# Substitutions in a nanobody against NirD

The target is NirD, the small subunit of a bacterial nitrite reductase.

Target sequence: MIQTIVPTQSNCETIQWISICTLEDIYPNTGVCAWVNGEQIAIFRVVGREDETNRNAINNNQVYAISNYDPFSQAYVLSRGLVGDRNGVLKVASPIYKQNFCLATGRCLDDETVSLPVFPVRVVDGQVEVGFASAA

The site considered here consists mostly of loops, including NirD's Ala104 to Arg107 and Glu112 to Pro120, and offers a mix of charged, polar and nonpolar groups.

Starting nanobody sequence: QVQLVESGGGLVQAGGSLRLSCAASRSSSIIYAMGWYRQAPGKQRELVADINLEGYTTYADSVKGRFTIARDNAKNTAYLQMNSLKPEDTAVYYCNANAYGDGYELLWGQGTQVTVSS

Here is the predicted structure of the unmutated complex.
Amino acid sequence: MIQTIVPTQSNCETIQWISICTLEDIYPNTGVCAWVNGEQIAIFRVVGREDETNRNAINNNQVYAISNYDPFSQAYVLSRGLVGDRNGVLKVASPIYKQNFCLATGRCLDDETVSLPVFPVRVVDGQVEVGFASAA
Amino acid sequence: QVQLVESGGGLVQAGGSLRLSCAASRSSSIIYAMGWYRQAPGKQRELVADINLEGYTTYADSVKGRFTIARDNAKNTAYLQMNSLKPEDTAVYYCNANAYGDGYELLWGQGTQVTVSS
Repeated sequence: MIQTIVPTQSNCETIQWISICTLEDIYPNTGVCAWVNGEQIAIFRVVGREDETNRNAINNNQVYAISNYDPFSQAYVLSRGLVGDRNGVLKVASPIYKQNFCLATGRCLDDETVSLPVFPVRVVDGQVEVGFASAA
Repeated sequence: QVQLVESGGGLVQAGGSLRLSCAASRSSSIIYAMGWYRQAPGKQRELVADINLEGYTTYADSVKGRFTIARDNAKNTAYLQMNSLKPEDTAVYYCNANAYGDGYELLWGQGTQVTVSS
């Protein structure tokens, strides 16, 4: 049996969690921009209707955090992009030139040589928190 | 320098199973996301499954319910369990990872052939 392991181990860096806003500060299926720990981060809230196989996953994975920087337009605009789905991959389309970035992994769906930083993100007691690696 | 080391793959009968593994060889970088892409002859490369550091997974519609991705963050290793394989799953499977250290990098493995016979 293979299990997903969240970093709680000694060989993993400790994650510093920074509170950003409440979940309700982010309108469903939209994003907001935050300046956190020296990074301009786009944080997206995704809520949608699913077939039966996807319903439980949505309840557990409502928020995503990626860099707000769009390398194609060279502007910090991704929080204003259009959230959607392409072949089962949640993504955001840049508002400028429409390139698509996977919300979970940061990779560009239109150019496999391009990827954006992604950040751990969670909701605890209604608060959206973004995680950063502690210095080792 | 980080390298992705892939293993698994091969020839299997339809309905069978395979398990792919992909390990980052060593990293002072954080490996945020890991996953697999595949490319069948005459087709564009497509995402199969991804998993981020927090364990969020995504799957292509064509593999949902049959494939399972998992990762061991302590070992920087991802696993793709492929069940109920179909001839349409025949492709070269490439491991991919997003890493962040002094900048971000998109890393690719060498690719592993998976062939599903009727």

Numbering runs sequentially along each chain and follows no antibody scheme. Every structure here is computed, and every binding outcome is inferred from those structures rather than measured. Each step is compared with the parent sequence, meaning the best design so far.

## Step 1: Leu53Glu + Asn98Ser

The starting nanobody has no reliable pose, so neither Leu53 in CDR2 nor Asn98 in CDR3 has assignable contacts. What do an acid and a smaller polar group do here?

Result: The pair is disfavored by the calculation, and the parent sequence stays. The pose remains uncertain, leaving no contacts to explain why.

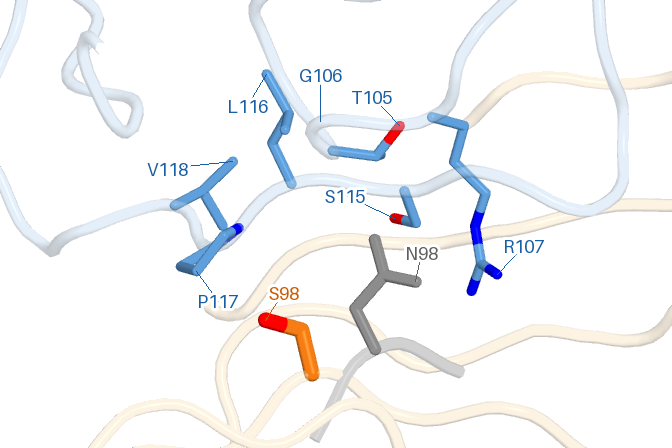
Asn98Ser near NirD's Thr105, Arg107 and Ser115, with the old side chain gray, the new one orange and target residues blue. The close-ups each come from a single predicted structure, whose polar contacts are dashed; a bond that most other predictions lack is treated as absent in the text.

## Step 2: Glu54Gln + Gly55Lys

These CDR2 neighbors likewise have no defined partners. What follows from removing a negative charge and adding a positive one?

Result: Predicted affinity rises, and both substitutions are kept. A pose emerges in which Gln54 rests against NirD's Pro120 and hydrogen-bonds to its Val121 backbone, while Lys55 finds no lasting partner. An amide can donate hydrogen bonds where a carboxylate cannot, which may help, though neither substitution is tested alone.

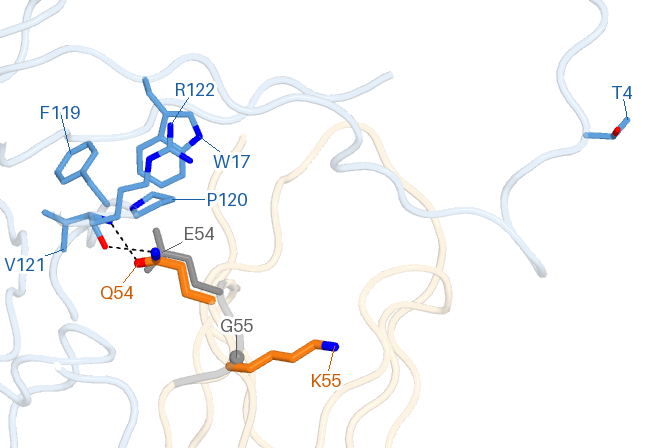
Glu54Gln + Gly55Lys with NirD's Trp17, Pro120 and Val121.

## Step 3: Ser29Ala + Ile30Val + Leu106Met

In CDR1, Ser29 has no stable contact and Ile30 touches NirD's Ala133 and Ala135. In CDR3, Leu106 lies against the target's Thr113 and Ser115. Do such conservative changes matter?

Result: Together they are predicted to boost binding and are carried forward. Ala29 stays free, Val30 keeps only the Ala133 contact, and Met106 adds NirD's Val114. Flexible methionine may follow this loop more closely, but its share is not isolated.

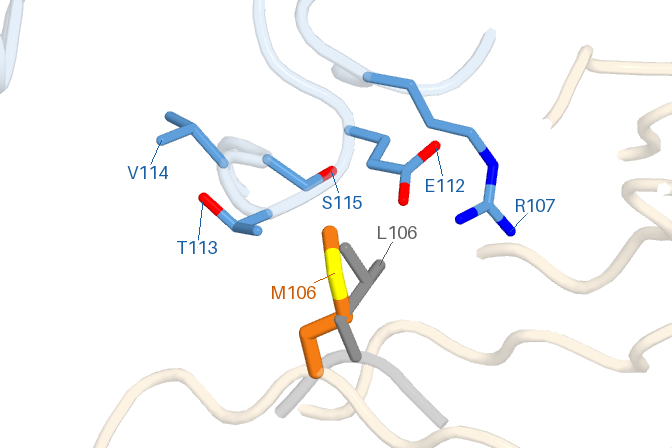
Leu106Met beside NirD's Thr113, Val114 and Ser115.

## Step 4: Arg26Met + Ser27Ala + Asn98Gln

CDR1's Arg26 and Ser27 have no regular partners, while Asn98 hydrogen-bonds to NirD's Ser115. How do two nonpolar residues and a longer amide fare?

Result: The variant is predicted to bind more weakly and is dropped. Gln98 keeps that bond and reaches the target's Thr105 backbone and Arg107, but binder Asn96 loses Arg107 and Met106 loses NirD's Val114. The extra length may crowd its neighbors, although the CDR1 changes could also contribute.

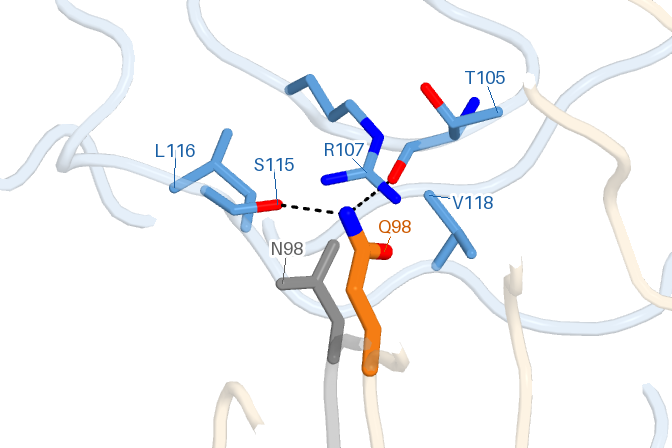
Asn98Gln among NirD's Thr105, Arg107 and Ser115.

## Step 5: Arg26Tyr + Ala33Pro

Arg26 is unengaged, whereas Ala33, at the end of CDR1, sits against NirD's Thr105. What happens with a ring at each position?

Result: Predicted affinity falls sharply, so the parent sequence stands. No dependable pose remains. Proline restricts the backbone and removes its amide hydrogen, possibly distorting the loop, but an effect of Tyr26 cannot be excluded.

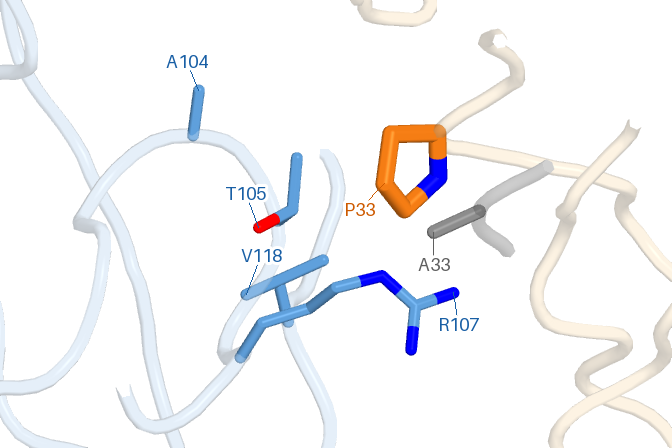
Ala33Pro near NirD's Ala104 and Thr105.

## Step 6: Asp50Gln + Asn52Gln

In CDR2, Asp50 forms a salt bridge with NirD's Arg107 and a hydrogen bond with its Thr105. Asn52 bonds to the target's Ala104 backbone. How does glutamine serve in these roles?

Result: The pair is strongly disfavored by the calculation and is discarded. The nanobody can no longer be placed reliably. Losing the charge while lengthening both side chains probably breaks a closely spaced polar network.

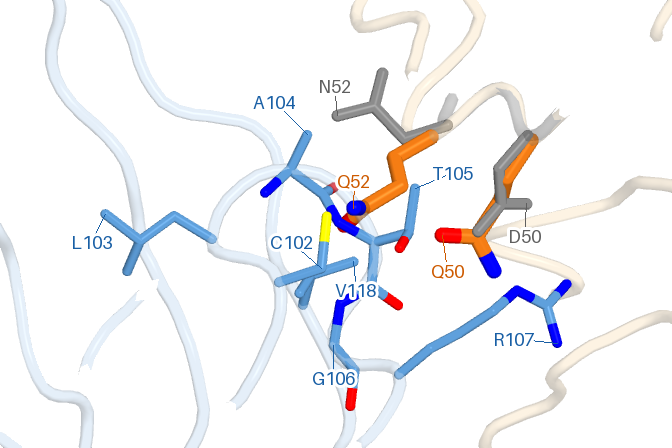
Asp50Gln + Asn52Gln laid onto the parent's pose, with NirD's Ala104, Thr105 and Arg107.

## Step 7: Asn98Tyr + Tyr104Phe

Both CDR3 residues hydrogen-bond to NirD's Ser115, and Tyr104 also lies along its Leu116 and Pro117. What comes of adding a ring at one and removing a hydroxyl at the other?

Result: These substitutions are predicted to diminish binding and are not kept. In a shifted pose, Tyr98 takes over Tyr104's partners, and Phe104 meets the target's Pro117 and Phe119. Binder Tyr32, Ala33 and Asn96 lose contacts, suggesting that the rearrangement costs more than it supplies.

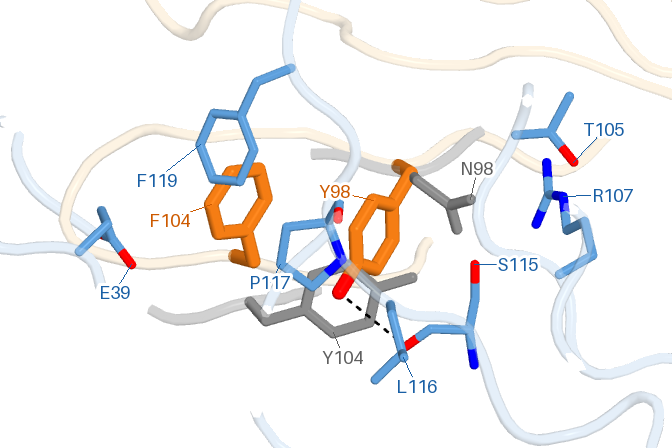
Asn98Tyr + Tyr104Phe with NirD's Ser115, Pro117 and Phe119.

## Step 8: Ile31Tyr

Ile31 in CDR1 makes no persistent contact with NirD. Does an aromatic residue here make a difference?

Result: The substitution is favored by the calculation and joins the parent sequence. Tyr31 has no stable partner either, and framework Tyr37 loses contact with NirD's Arg107, so the contacts do not explain the gain.

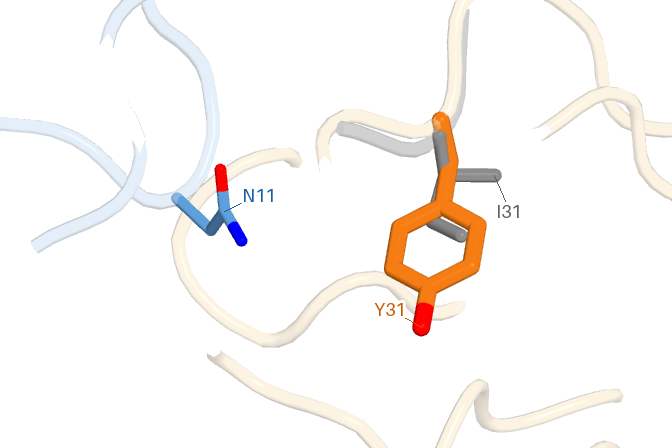
Ile31Tyr with NirD's Asn11.

## Step 9: Ser27Lys + Lys55Tyr

Ser27 only grazes NirD's Ala135 and Ala136, and Lys55 just brushes its Pro7. What do lysine and tyrosine do at these margins?

Result: The variant is predicted to bind much more tightly and becomes the parent sequence. Lys27 stays peripheral, while Tyr55 lies against the target's Gln9 and hydrogen-bonds to its backbone. As the pose adjusts, binder Tyr32 gains hydrogen bonds to NirD's Ser115 and Leu116 backbone, and framework Leu47 meets its Arg107. Tyr55 plausibly helps seat the nanobody, though Lys27 may contribute.

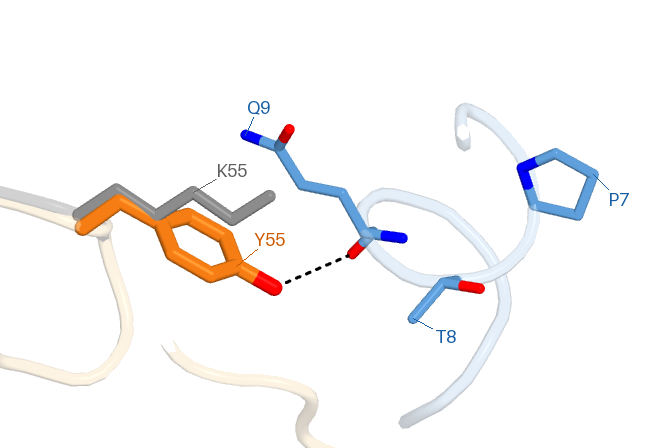
Lys55Tyr beside NirD's Pro7, Thr8 and Gln9.

## Step 10: Ala33Tyr + Thr58Leu

Ala33 contacts NirD's Thr105, and CDR2's Thr58 skims its Val89 and Cys102. How does the interface respond to more bulk?

Result: Predicted affinity falls steeply, and neither change is retained. Tyr33 reaches the target's Arg107 and Ser115, and Leu58 its Val89 and Arg107. However, the pose moves and binder Tyr32 loses its hydrogen bonds. The larger residues probably push the surfaces out of register.

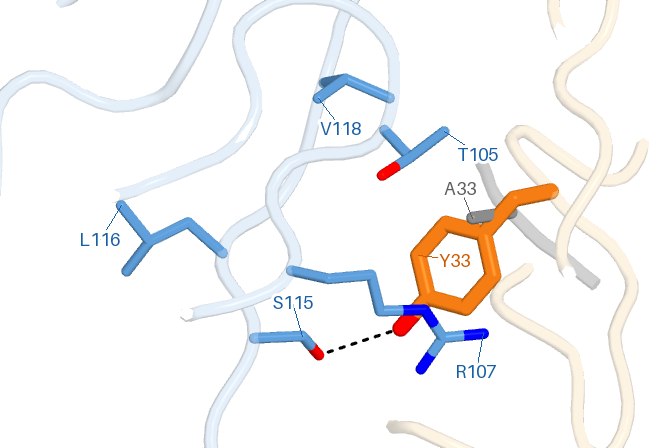
Ala33Tyr among NirD's Thr105, Arg107 and Ser115.

## Step 11: Tyr32Phe

CDR1's Tyr32 covers NirD's Leu116, Pro117 and Val118, and hydrogen-bonds to its Ser115 and Leu116 backbone. What if only the hydroxyl goes?

Result: This is predicted to weaken binding greatly, so tyrosine stays. Phe32 preserves the packing but lacks the hydrogen bonds, the pose shifts, and CDR3's Tyr100 and Tyr104 lose contacts. The hydroxyl appears to align the wider interface.

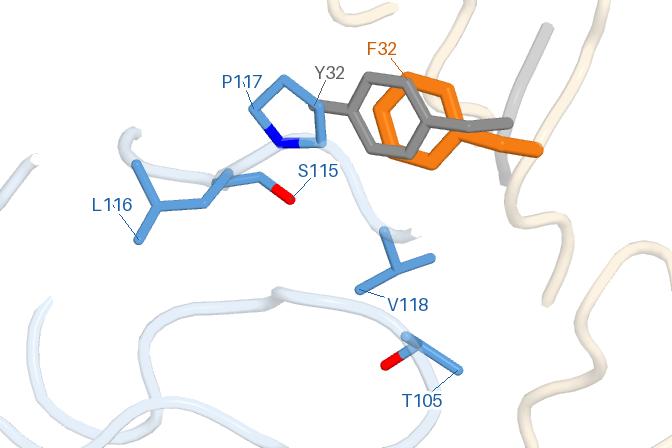
Tyr32Phe against NirD's Ser115, Leu116, Pro117 and Val118.

## Step 12: Tyr55Gly

Tyr55 engages NirD's Gln9. What happens when the starting glycine returns?

Result: The reversion is heavily disfavored by the calculation and is set aside. Gly55 holds no contact, and binder Tyr32 again loses its hydrogen bonds. This single change supports the idea that Tyr55 steadies interactions beyond its own.

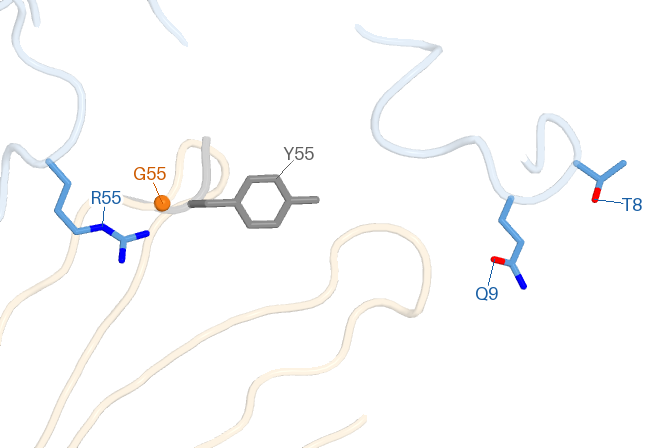
Tyr55Gly near NirD's Thr8 and Gln9.

## Step 13: Tyr32Phe + Tyr56Leu

Tyr32 bonds to NirD's Ser115 and Leu116, while CDR2's Tyr56 rests on its Tyr64 and Ala104. How does replacing both tyrosines turn out?

Result: The pair is predicted to diminish binding, leaving the parent sequence in place. Phe32 again packs without hydrogen bonds, and Leu56 trades the target's Tyr64 for its Asn54. The penalty is smaller than for Tyr32Phe alone, so Leu56 may partly compensate.

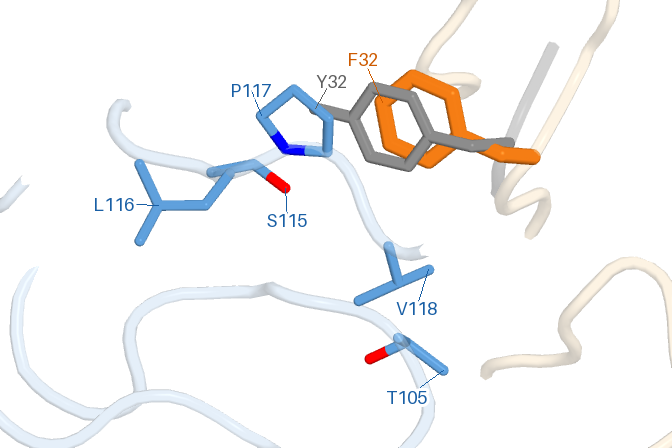
Tyr32Phe alongside NirD's Thr105, Ser115 and Leu116.

## Step 14: Tyr32His

Tyr32 supplies both packing and hydrogen bonds along NirD's Ser115 to Val118. How does a smaller polar ring compare?

Result: Predicted affinity falls, and tyrosine is retained. His32 touches only the target's Val118, bonding to its backbone, while binder Ala33, Leu47 and Tyr100 lose contacts. Histidine seems too short to replace tyrosine, though its own bond and new CDR2 contacts may cushion the loss.

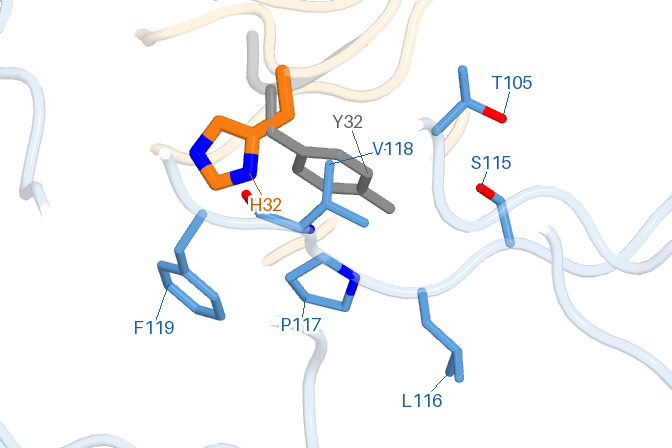
Tyr32His with NirD's Ser115, Leu116 and Val118.

## Step 15: Ala29Ser + Gln54Leu

Ala29 scarcely reaches NirD's Ala135, while Gln54 contacts its Pro120 and bonds to its Val121 backbone. What follows from making the first polar and the second nonpolar?

Result: The variant is predicted to bind far more weakly and is dropped. Leu54 meets the target's Trp17 and Pro120 but lacks the backbone bond, and the altered pose strips binder Tyr32 of its hydrogen bonds. The missing amide is the likelier cause, although it is not isolated.

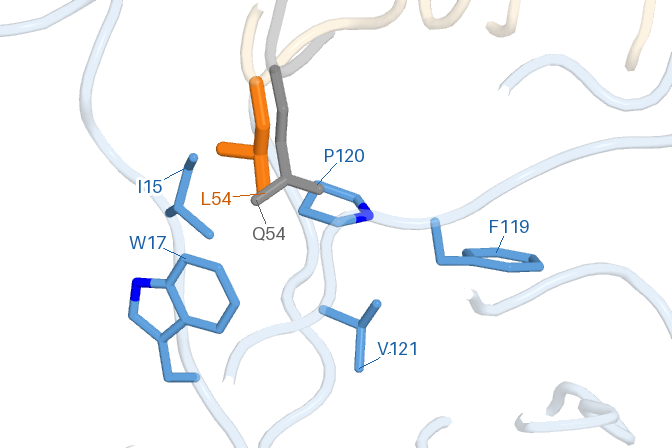
Gln54Leu beside NirD's Trp17, Pro120 and Val121.

## The resulting design

The best design comes from step 9 and carries Ser27Lys + Ser29Ala + Ile30Val + Ile31Tyr + Glu54Gln + Gly55Tyr + Leu106Met. It has a confidently modelled interface and is predicted to bind far more tightly than the start.

Final sequence: QVQLVESGGGLVQAGGSLRLSCAASRKSAVYYAMGWYRQAPGKQRELVADINLQYYTTYADSVKGRFTIARDNAKNTAYLQMNSLKPEDTAVYYCNANAYGDGYEMLWGQGTQVTVSS

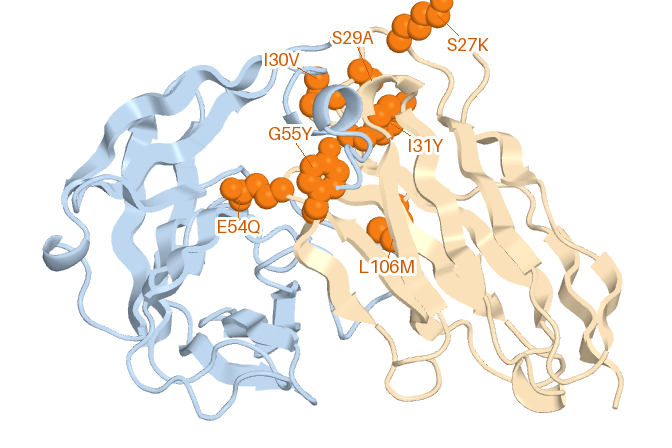
The final complex, with NirD pale blue, the nanobody pale orange and side chains that differ from the start as orange spheres.

## What NirD wants from a binder

The predictions favor side chains that lie against NirD while hydrogen-bonding to its exposed backbone. Single substitutions support tyrosine at binder positions 32 and 55. Combined changes suggest glutamine at 54, a small residue at 33, methionine at 106, and the short polar Asp50 and Asn52 facing the target's Ala104 to Arg107. In the model, binder Tyr100 and Tyr104 also cover the loop around NirD's Pro117, and framework Arg45 pairs with its Glu112.

The calculations disfavor variants that remove these hydrogen-bonding groups or add bulk at binder positions 33 and 98. New contacts alone are a poor guide, since several variants gain them while disturbing existing ones, and their predicted affinity falls.